# Fitting an antibody to a NinB family recombinase

This site on a NinB family recombinase from Enterobacterales poses a mixed chemical problem. Its helices and loops place aromatic and aliphatic side chains beside acids, histidines and serines. A binder has to cover greasy surface while finding partners for the polar groups it takes away from water.

Target sequence: MSMNKDGIRLHKSNFYAIGQQIQPMLESGDCYRLIIKPWKDKRSLSQNSLLWMWNSDVASAVNHHSESKLTEEDLHEFLKDMFCPAKPVTVLGETKMVKSTKLLDTEEMTFYLRRIEVWCAERGIKLRIPANSEYHSKGHDHV

Starting antibody Fv, with heavy-chain and light-chain variable domains: VH: EVQLQQSGPVLVKPGASVKISCKASGYTFTKHAIHWVRQSNGKSLEWIGRIHPEDDSISYKHNFKDKASLTVDKSSSTAYMELHSLTSEDSAVYYCARGQYEYWGQGTTLTVSS VL: QAVVTQESALTTSPGETVTLTCRSSTGAINRVRPANWVQEKPDHLFTGLIAGNTNRVPGVPARFSGSLIGDKAALTITGAQTEDEAIYFCALLQIIIIVFGGGTKLTVL

Predicted starting complex, target first:
């Protein structure tokens, strides 16, 4: 079980597996701090999957037209800079405004994705919307 | 040797349309986008749009989307730009250029005069 | 809408090293927002020099080099020659949109 910076989802179905991974750590005689918080999904899985699909679609369009070699990670940073709302983050008493899609709730992520969709439509960049996506395009609804 | 050969200078009246050609040679036409740029008053450059011959995908600068129409003919390795509803403000030298602006056409002077 | 700013004019002498700069109003010029460099010589002769900030176009003399200096793109001519007297444009790729700078007139005396 790999250590994820966002933590490990604890559930009755994986309790023993988590315990079996922790036990060897304790046999060294070291002490650890265990933090258990209520699990809260910051975004739906379909929104995050669609986000990365669209980062890829934009990268492909730019690379096709400009002969660039941009990655979906490059476009992730670019689109965050353009459309992601900044939120305050405090570290060691210092507060900075940070643009991170990990800080967006479901409604904020929907708005972020909608800004990307509009921006792409204005530029003729085609975005995929898979049938199993929960996203509903603004262009199919009334303005 | 990559070459982009454009059609010759054009003099037209306001309200006319014109079609400028850009014949490419020395490379695989379908592997590179063709960009269109104009130079007004011999100074500033303004990007109009681009077309990729592989799939006919097109992007326009917003203010040119109703002014210009880009097409390609793969069989002749020629890109075309049609300009519509011309006014004296459209008088400029128009260029085609390949993908990363590495190779340029010689320019087509467009004069719109009553 | 980005505004791309270049020096309006620079003067150098044969054999000298000169650096032209290009700055964007909308943020750093970098790998995602790269600059291309284009030379205009008399009679509307346009030639590409540098693509993607640093990549010299095939056939361009080695004295031309492109770089990033902080948030700016730079074109350096190492050992300028009299035939390098020209106007140099920076073309900024804003993903799908291209924005040109006003051009730098280089005089070689």
């Amino acid at each position: 079980m790999s250590m994820n910076k966002d933590g490990i989802r604890l559930h009755k179905s994986n309790f023993y597996a988590i315990g079996q991974q922790i036990q060897p750590m304790l046999e060294s005689g070291d002490c650890y701090r265990l933090i258990i918080k209520p699990w809260k999904d910051k975004r739906s899985l379909s929104q995050n999957s669609l986000l990365w699909m669209w980062n890829s679609d934009v990268a492909s369009a730019v690379n096709h037209h400009s002969e660039s070699k941009l990655t979906e990670e490059d476009l992730h940073e670019f689109l965050k800079d353009m459309f992601c709302p900044a939120k305050p983050v405090t570290v060691l008493g210092e507060t900075k405004m940070v643009k991170s899609t990990k800080l967006l709730d479901t409604e904020e992520m929907t708005f972020y994705l909608r800004r990307i969709e509009v921006w792409c439509a204005e530029r003729g960049i085609k975005l995929r919307i898979p049938a199993n996506s929960e996203y509903h395009s603004k262009g199919h609804d009334h303005v | 040797e990559v070459q982009l050969q454009q059609s010759g200078p054009v003099l037209v009246k306001p309200g006319a349309s014109v079609k400028i050609s850009c014949k490419a040679s020395g490379y695989t036409f379908t592997k590179h986008a063709i960009h269109w740029v104009r130079q007004s008053n011999g100074k500033s450059l303004e990007w109009i749009g681009r077309i990729h011959p592989e799939d006919d995908s097109i992007s326009y600068k917003h203010n040119f989307k109703d002014k210009a129409s880009l097409t390609v003919d793969k069989s002749s390795s020629t890109a075309y730009m049609e300009l519509h509803s011309l006014t004296s403000e459209d008088s400029a030298v128009y260029y085609c250029a390949r993908g990363q602006y590495e190779y340029w056409g010689q320019g087509t002077t467009l004069t719109v005069s009553s | 809408q980005a505004v791309v700013t270049q020096e309006s004019a620079l003067t150098t002498s044969p054999g000298e090293t000169v650096t032209l700069t290009c700055r964007s109003s909308t943020g750093a010029i970098n790998r995602v927002r790269p600059a291309n460099w284009v030379q205009e010589k008399p009679d509307h002769l346009f030639t590409g020099l540098i693509a993607g900030n640093t990549n010299r176009v095939p056939g361009v003399p080695a004295r031309f080099s492109g770089s990033l200096i902080g948030d700016k793109a730079a074109l350096t001519i190492t050992g300028a020659q009299t035939e390098d007297e020209a106007i140099y444009f920076c073309a900024l790729l804003q993903i799908i949109i291209i924005v040109f700078g006003g051009g730098t007139k280089l005089t070689v005396l």

Numbering is sequential along each chain, not by an antibody scheme. Every structure and outcome here is computed, and none is measured in a laboratory. Each variant is built on the best design so far and compared with it.

## 1. Light-chain I95->V

Should I prioritize light-chain I95->V when choosing which binders to make?

Prediction: No particular reason; binding is about unchanged.

In CDR-L3, I95 rests against target V62, F78 and W119. Valine, one carbon shorter, loses V62 but still reaches both aromatic rings, which may be enough here. The starting design stays.

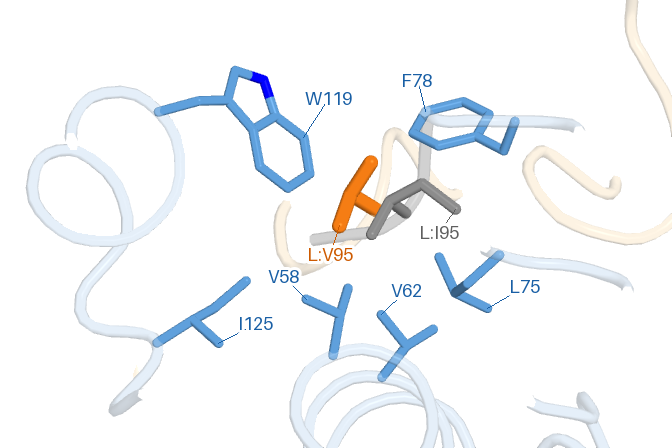
Light-chain I95->V near target V62, F78 and W119, with the old side chain gray, the new one orange and target residues blue. Here and below, any dashes link polar atoms that lie close in one sampled model; the text goes by what most predictions agree on, which may be fewer bonds.

## 2. Heavy-chain A33->M

Can heavy-chain A33->M be regarded as beneficial for engaging the target?

Prediction: Yes, it is beneficial.

In CDR-H1, alanine only grazes target H65 and E67. Methionine lies against H65, S66 and E67, and its backbone hydrogen-bonds to E67. Light-chain V32 also reaches target L75, while contacts with target V62, H64 and H65 are lost elsewhere. The gain could come from the side chain or from better seating of the backbone. M33 is carried forward.

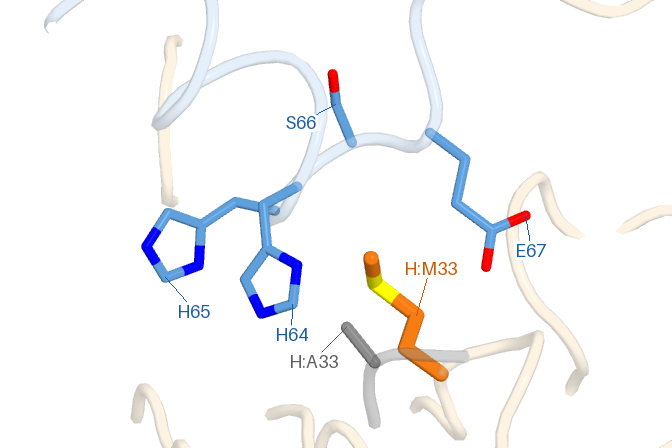
Heavy-chain A33->M beside target H65, S66 and E67.

## 3. Light-chain R31->L

Is light-chain R31->L likely to make the binder stickier toward the target?

Prediction: No, it is likely far less sticky.

In CDR-L1, R31 forms a salt bridge with target D74, lies along L70 and hydrogen-bonds to the K69 backbone. With leucine, no reliable bound arrangement emerges, so there are no new contacts to read. Leucine can supply neither charge nor side-chain hydrogen bonds, a plausible cause. R31 stays.

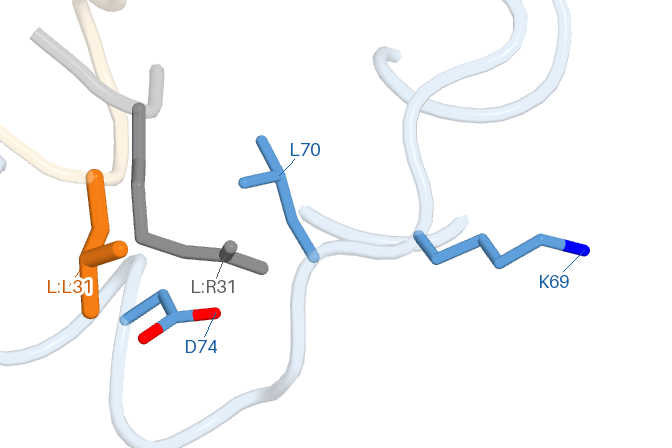
Light-chain R31->L with target K69, L70 and D74.

## 4. Light-chain I95->V

With heavy-chain M33 in place, should I prioritize light-chain I95->V?

Prediction: No, deprioritize it; binding falls.

Isoleucine now touches target F78 and W119, and valine keeps only W119. Light-chain R31 also loses its bond to the target K69 backbone. This swap was neutral in variant 1, where valine still reached F78, which suggests that covering this ring matters. I95 stays.

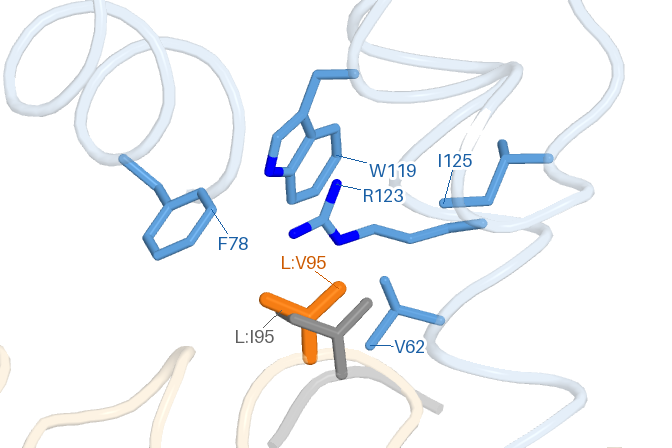
Light-chain I95->V near target F78 and W119.

## 5. Light-chain R31->K

Does light-chain R31->K count as beneficial for target engagement?

Prediction: Yes, engagement improves.

Lysine keeps the salt bridge with target D74 and the packing against L70 and D74, but drops the bond to the K69 backbone. Read alongside the leucine result, this points to positive charge as the essential feature. The contacts do not explain why lysine beats arginine. K31 is carried forward.

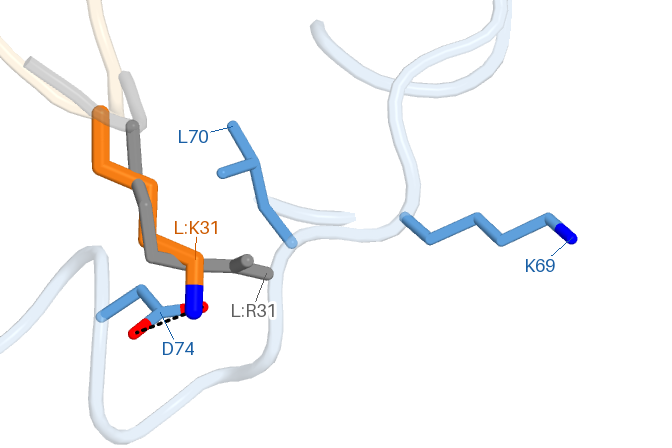
Light-chain R31->K with target K69, L70 and D74.

## 6. Heavy-chain M33->G

Is heavy-chain M33->G likely to make the binder stickier?

Prediction: No, stickiness is likely unchanged.

Glycine gives up methionine's packing on target H65 and E67 but keeps the backbone bond to E67. Heavy-chain Q100 gains a bond to the E67 backbone, and heavy-chain R50 shifts its bond from target H65 to the H64 backbone. Bulk at position 33 therefore seems dispensable. The backbone bond, which the starting alanine lacked, may be what counts. M33 stays.

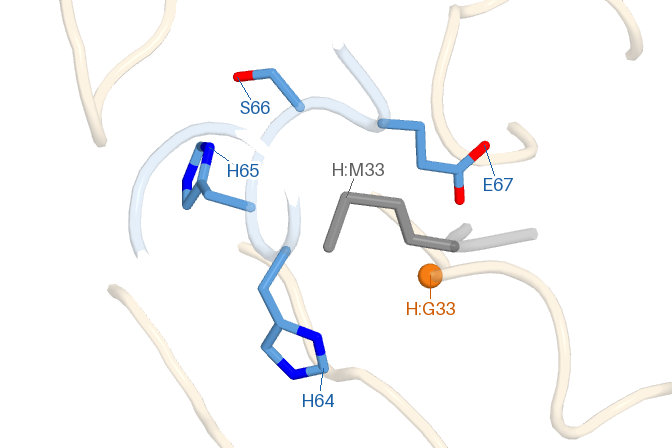
Heavy-chain M33->G beside target H65, S66 and E67.

## 7. Heavy-chain M33->G + light-chain L93->H

Does heavy-chain M33->G + light-chain L93->H deserve priority among binders to make?

Prediction: Yes, prioritize it; binding rises.

G33 again keeps the backbone bond to target E67, and heavy-chain Q100 bonds to that residue's backbone. In CDR-L3, histidine sits against target S66 as leucine did. Light-chain R33 is no longer close to the like-charged target R123, while light-chain K31 loses packing on D74 but keeps its salt bridge.

Glycine alone was neutral, so histidine appears to make the difference, at least alongside G33. A polar ring may suit a serine neighbor better than leucine does. Both swaps are carried forward.

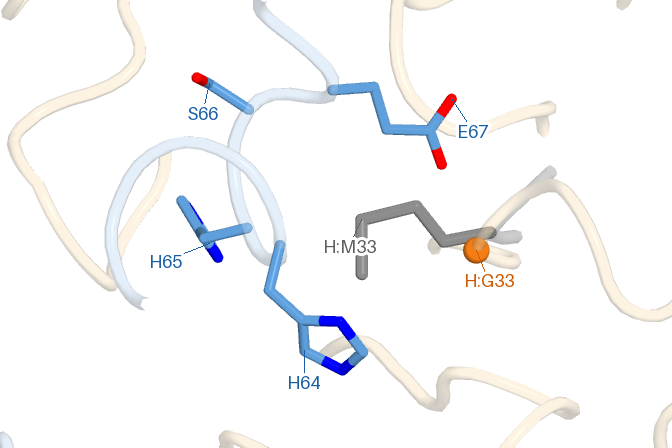
Heavy-chain M33->G near target H64, H65, S66 and E67.

## 8. Heavy-chain Q100->R + light-chain I97->T

Can heavy-chain Q100->R + light-chain I97->T be regarded as beneficial?

Prediction: No, the pair is inconsequential.

In CDR-H3, arginine still leans on target E67 but loses glutamine's bonds to the S66 and E67 backbone, and no salt bridge appears. In CDR-L3, threonine loses the backbone bond that I97 made to target H65 and has no stable contact. The contacts do not show why these losses are tolerated. Neither swap is kept.

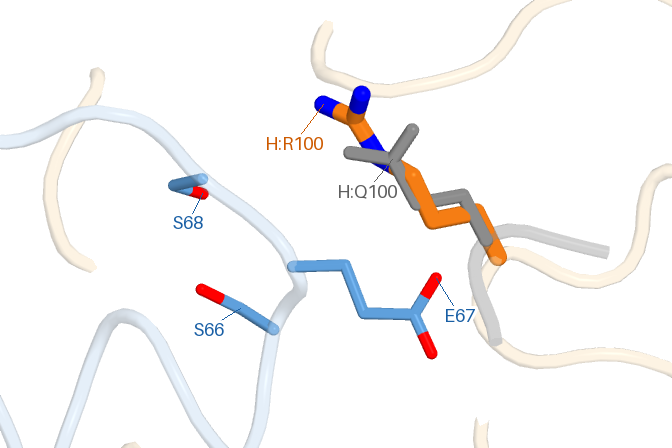
Heavy-chain Q100->R beside target S66, E67 and S68.

## 9. Light-chain I96->M

Would light-chain I96->M make the binder stickier?

Prediction: No, it is likely about as sticky.

In CDR-L3, I96 touches only target R123. The longer, flexible methionine also reaches A61, H65 and I125, and its backbone bonds to H65. Heavy-chain S59 gains a bond to H65 too. Ordering a flexible side chain has a cost, which may offset the wider contact. I96 stays.

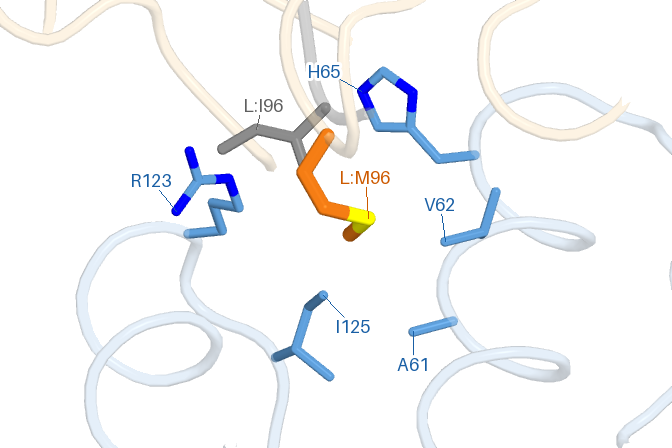
Light-chain I96->M among target A61, H65, R123 and I125.

## 10. Heavy-chain Q100->R

Should I prioritize heavy-chain Q100->R on its own?

Prediction: No particular reason; binding holds level.

Arginine again stays against target E67 and gives up the bonds to the S66 and E67 backbone. A positive charge near glutamate looks attractive, but no salt bridge forms. General electrostatic attraction may merely make up for the lost bonds. Q100 stays.

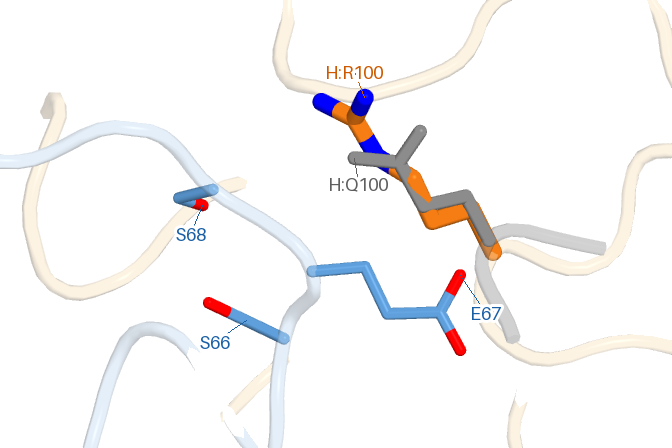
Heavy-chain Q100->R beside target S66, E67 and S68.

## 11. Heavy-chain R50->V + light-chain I95->Y

Is heavy-chain R50->V + light-chain I95->Y beneficial for engaging the target?

Prediction: No, it is strongly detrimental.

In CDR-H2, R50 both presses against target H65 and hydrogen-bonds to it, whereas valine scarcely reaches it. Tyrosine keeps I95's contacts with target F78, W119 and R123, but light-chain V32 loses L75 and light-chain R33 loses F78. The missing polar partner could be responsible, or the bulky ring could be displacing CDR-L1. The swaps are not tested separately, and neither is kept.

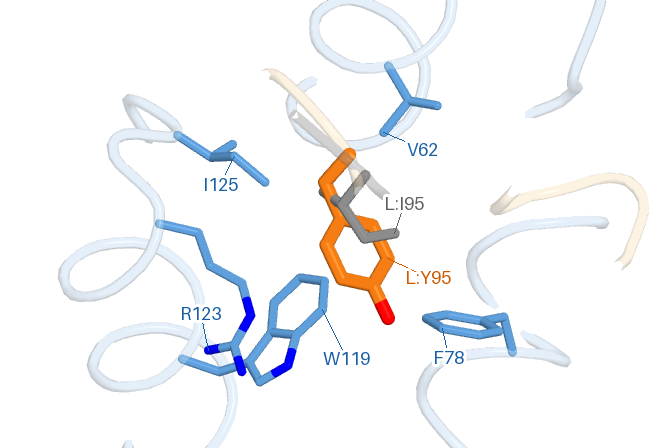
Light-chain I95->Y near target F78, W119 and R123.

## 12. Light-chain I96->M + I97->T

Is light-chain I96->M + I97->T likely to add stickiness?

Prediction: No, stickiness is likely much the same.

Methionine again spreads from target R123 to A61, H65 and I125. Threonine only brushes H65, so the backbone bond to that residue effectively passes from position 97 to 96. These positions seem to have some latitude. Both isoleucines stay.

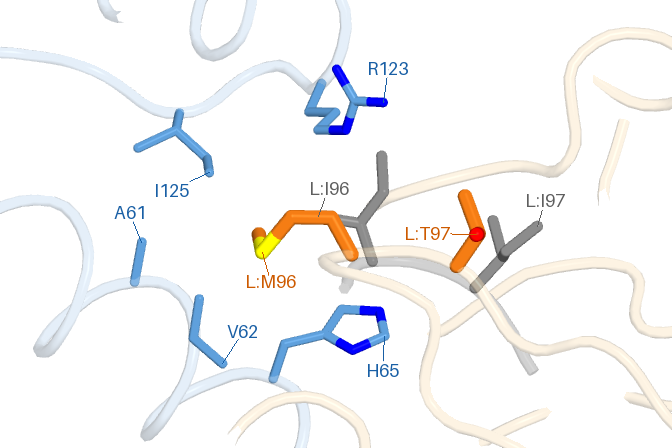
Light-chain I96->M + I97->T near target A61, H65, R123 and I125.

## 13. Light-chain R33->M

Should light-chain R33->M move up my list of binders to make?

Prediction: No particular reason; binding is unchanged.

This CDR-L1 arginine lies against target F78, and methionine does the same. Light-chain I95 picks up target V62. The position apparently contributes through packing and does not need its charge. R33 stays.

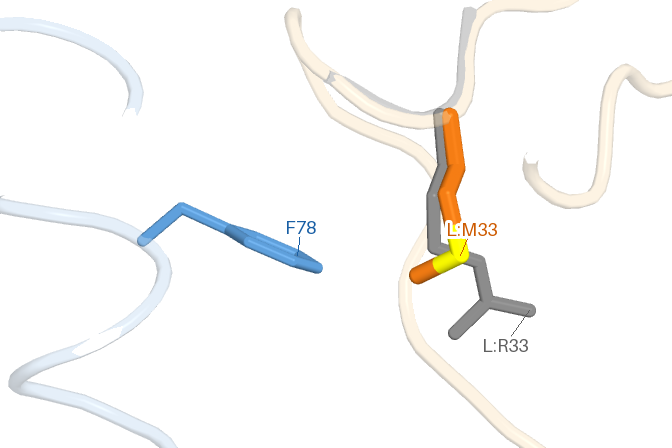
Light-chain R33->M against target F78.

## 14. Light-chain R33->K

Can light-chain R33->K be considered beneficial?

Prediction: No, it makes little difference.

Lysine preserves arginine's contact with target F78. Arginine, methionine and lysine all offer a long, flexible chain, which is probably what the ring needs. R33 stays.

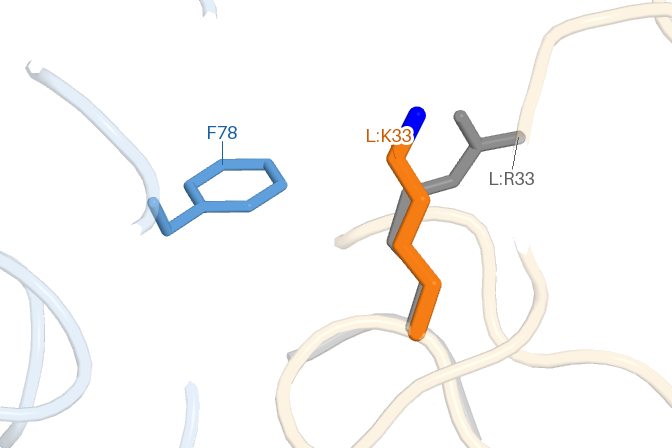
Light-chain R33->K against target F78.

## 15. Heavy-chain H35->W + R50->K

Is heavy-chain H35->W + R50->K likely to make the binder stickier?

Prediction: No, it is likely less sticky.

In CDR-H1, tryptophan settles against target H65, which H35 hardly touched. K50 still contacts H65 but bonds to the target H64 backbone instead, and light-chain H93 gains a bond to target S66. A similar shift by R50 did no harm in variant 6, so the lost H65 bond is an incomplete explanation. Crowding by tryptophan is possible, but neither swap is isolated. Neither is kept.

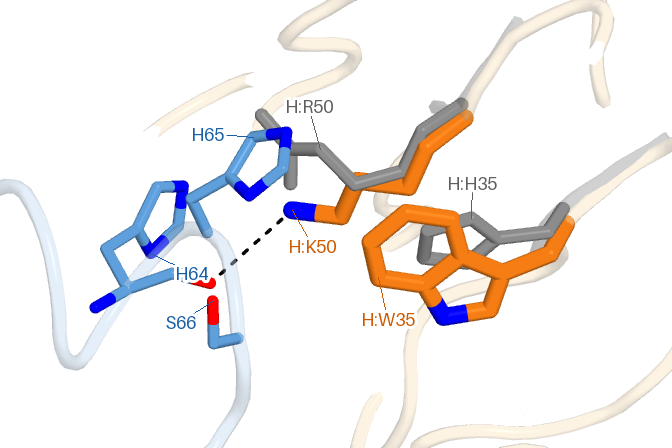
Heavy-chain H35->W + R50->K beside target H64, H65 and S66.

## The resulting design

The best overall is variant 7, which differs from the start by heavy-chain A33->G + light-chain R31->K + light-chain L93->H. It is predicted to bind far better than the start, with a confidently modelled interface.

Final sequence: VH: EVQLQQSGPVLVKPGASVKISCKASGYTFTKHGIHWVRQSNGKSLEWIGRIHPEDDSISYKHNFKDKASLTVDKSSSTAYMELHSLTSEDSAVYYCARGQYEYWGQGTTLTVSS VL: QAVVTQESALTTSPGETVTLTCRSSTGAINKVRPANWVQEKPDHLFTGLIAGNTNRVPGVPARFSGSLIGDKAALTITGAQTEDEAIYFCALHQIIIIVFGGGTKLTVL

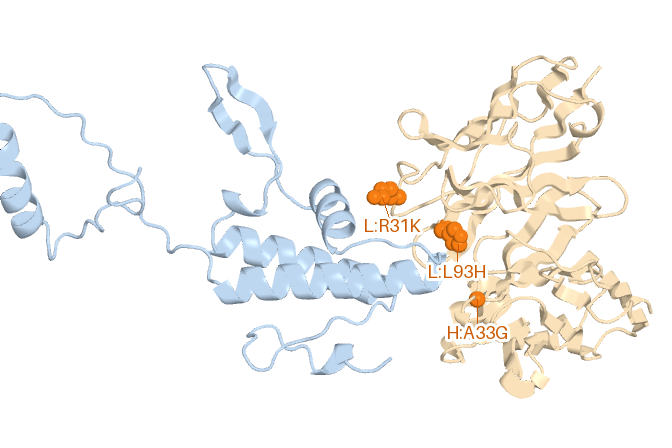
The whole final complex, with the target pale blue, the binder pale orange and side chains that differ from the start as orange spheres.

## What this target wants from a binder

The predictions favor a positive charge at light-chain 31 facing target D74, with lysine ahead of arginine and leucine to be avoided. Over the hydrophobic patch of target L70, L75, F78 and W119, they favor keeping light-chain V32 and I95. Shortening I95 is risky when F78 slips out of reach. Light-chain 33 accepts arginine, lysine or methionine against that ring.

Along target H64 to E67, the predictions favor polar partners. Glycine and methionine both work at heavy-chain 33, where the backbone bonds to E67, and histidine is preferred at light-chain 93 beside S66, at least with G33. Heavy-chain H32, D55, S57 and Q100 supply further hydrogen bonds. Keeping heavy-chain R50 against target H65 is prudent, since both variants replacing it fare worse, although each also adds a bulky aromatic that could be to blame. Extra reach at light-chain 96 and added charge at heavy-chain 100 bring no predicted gain.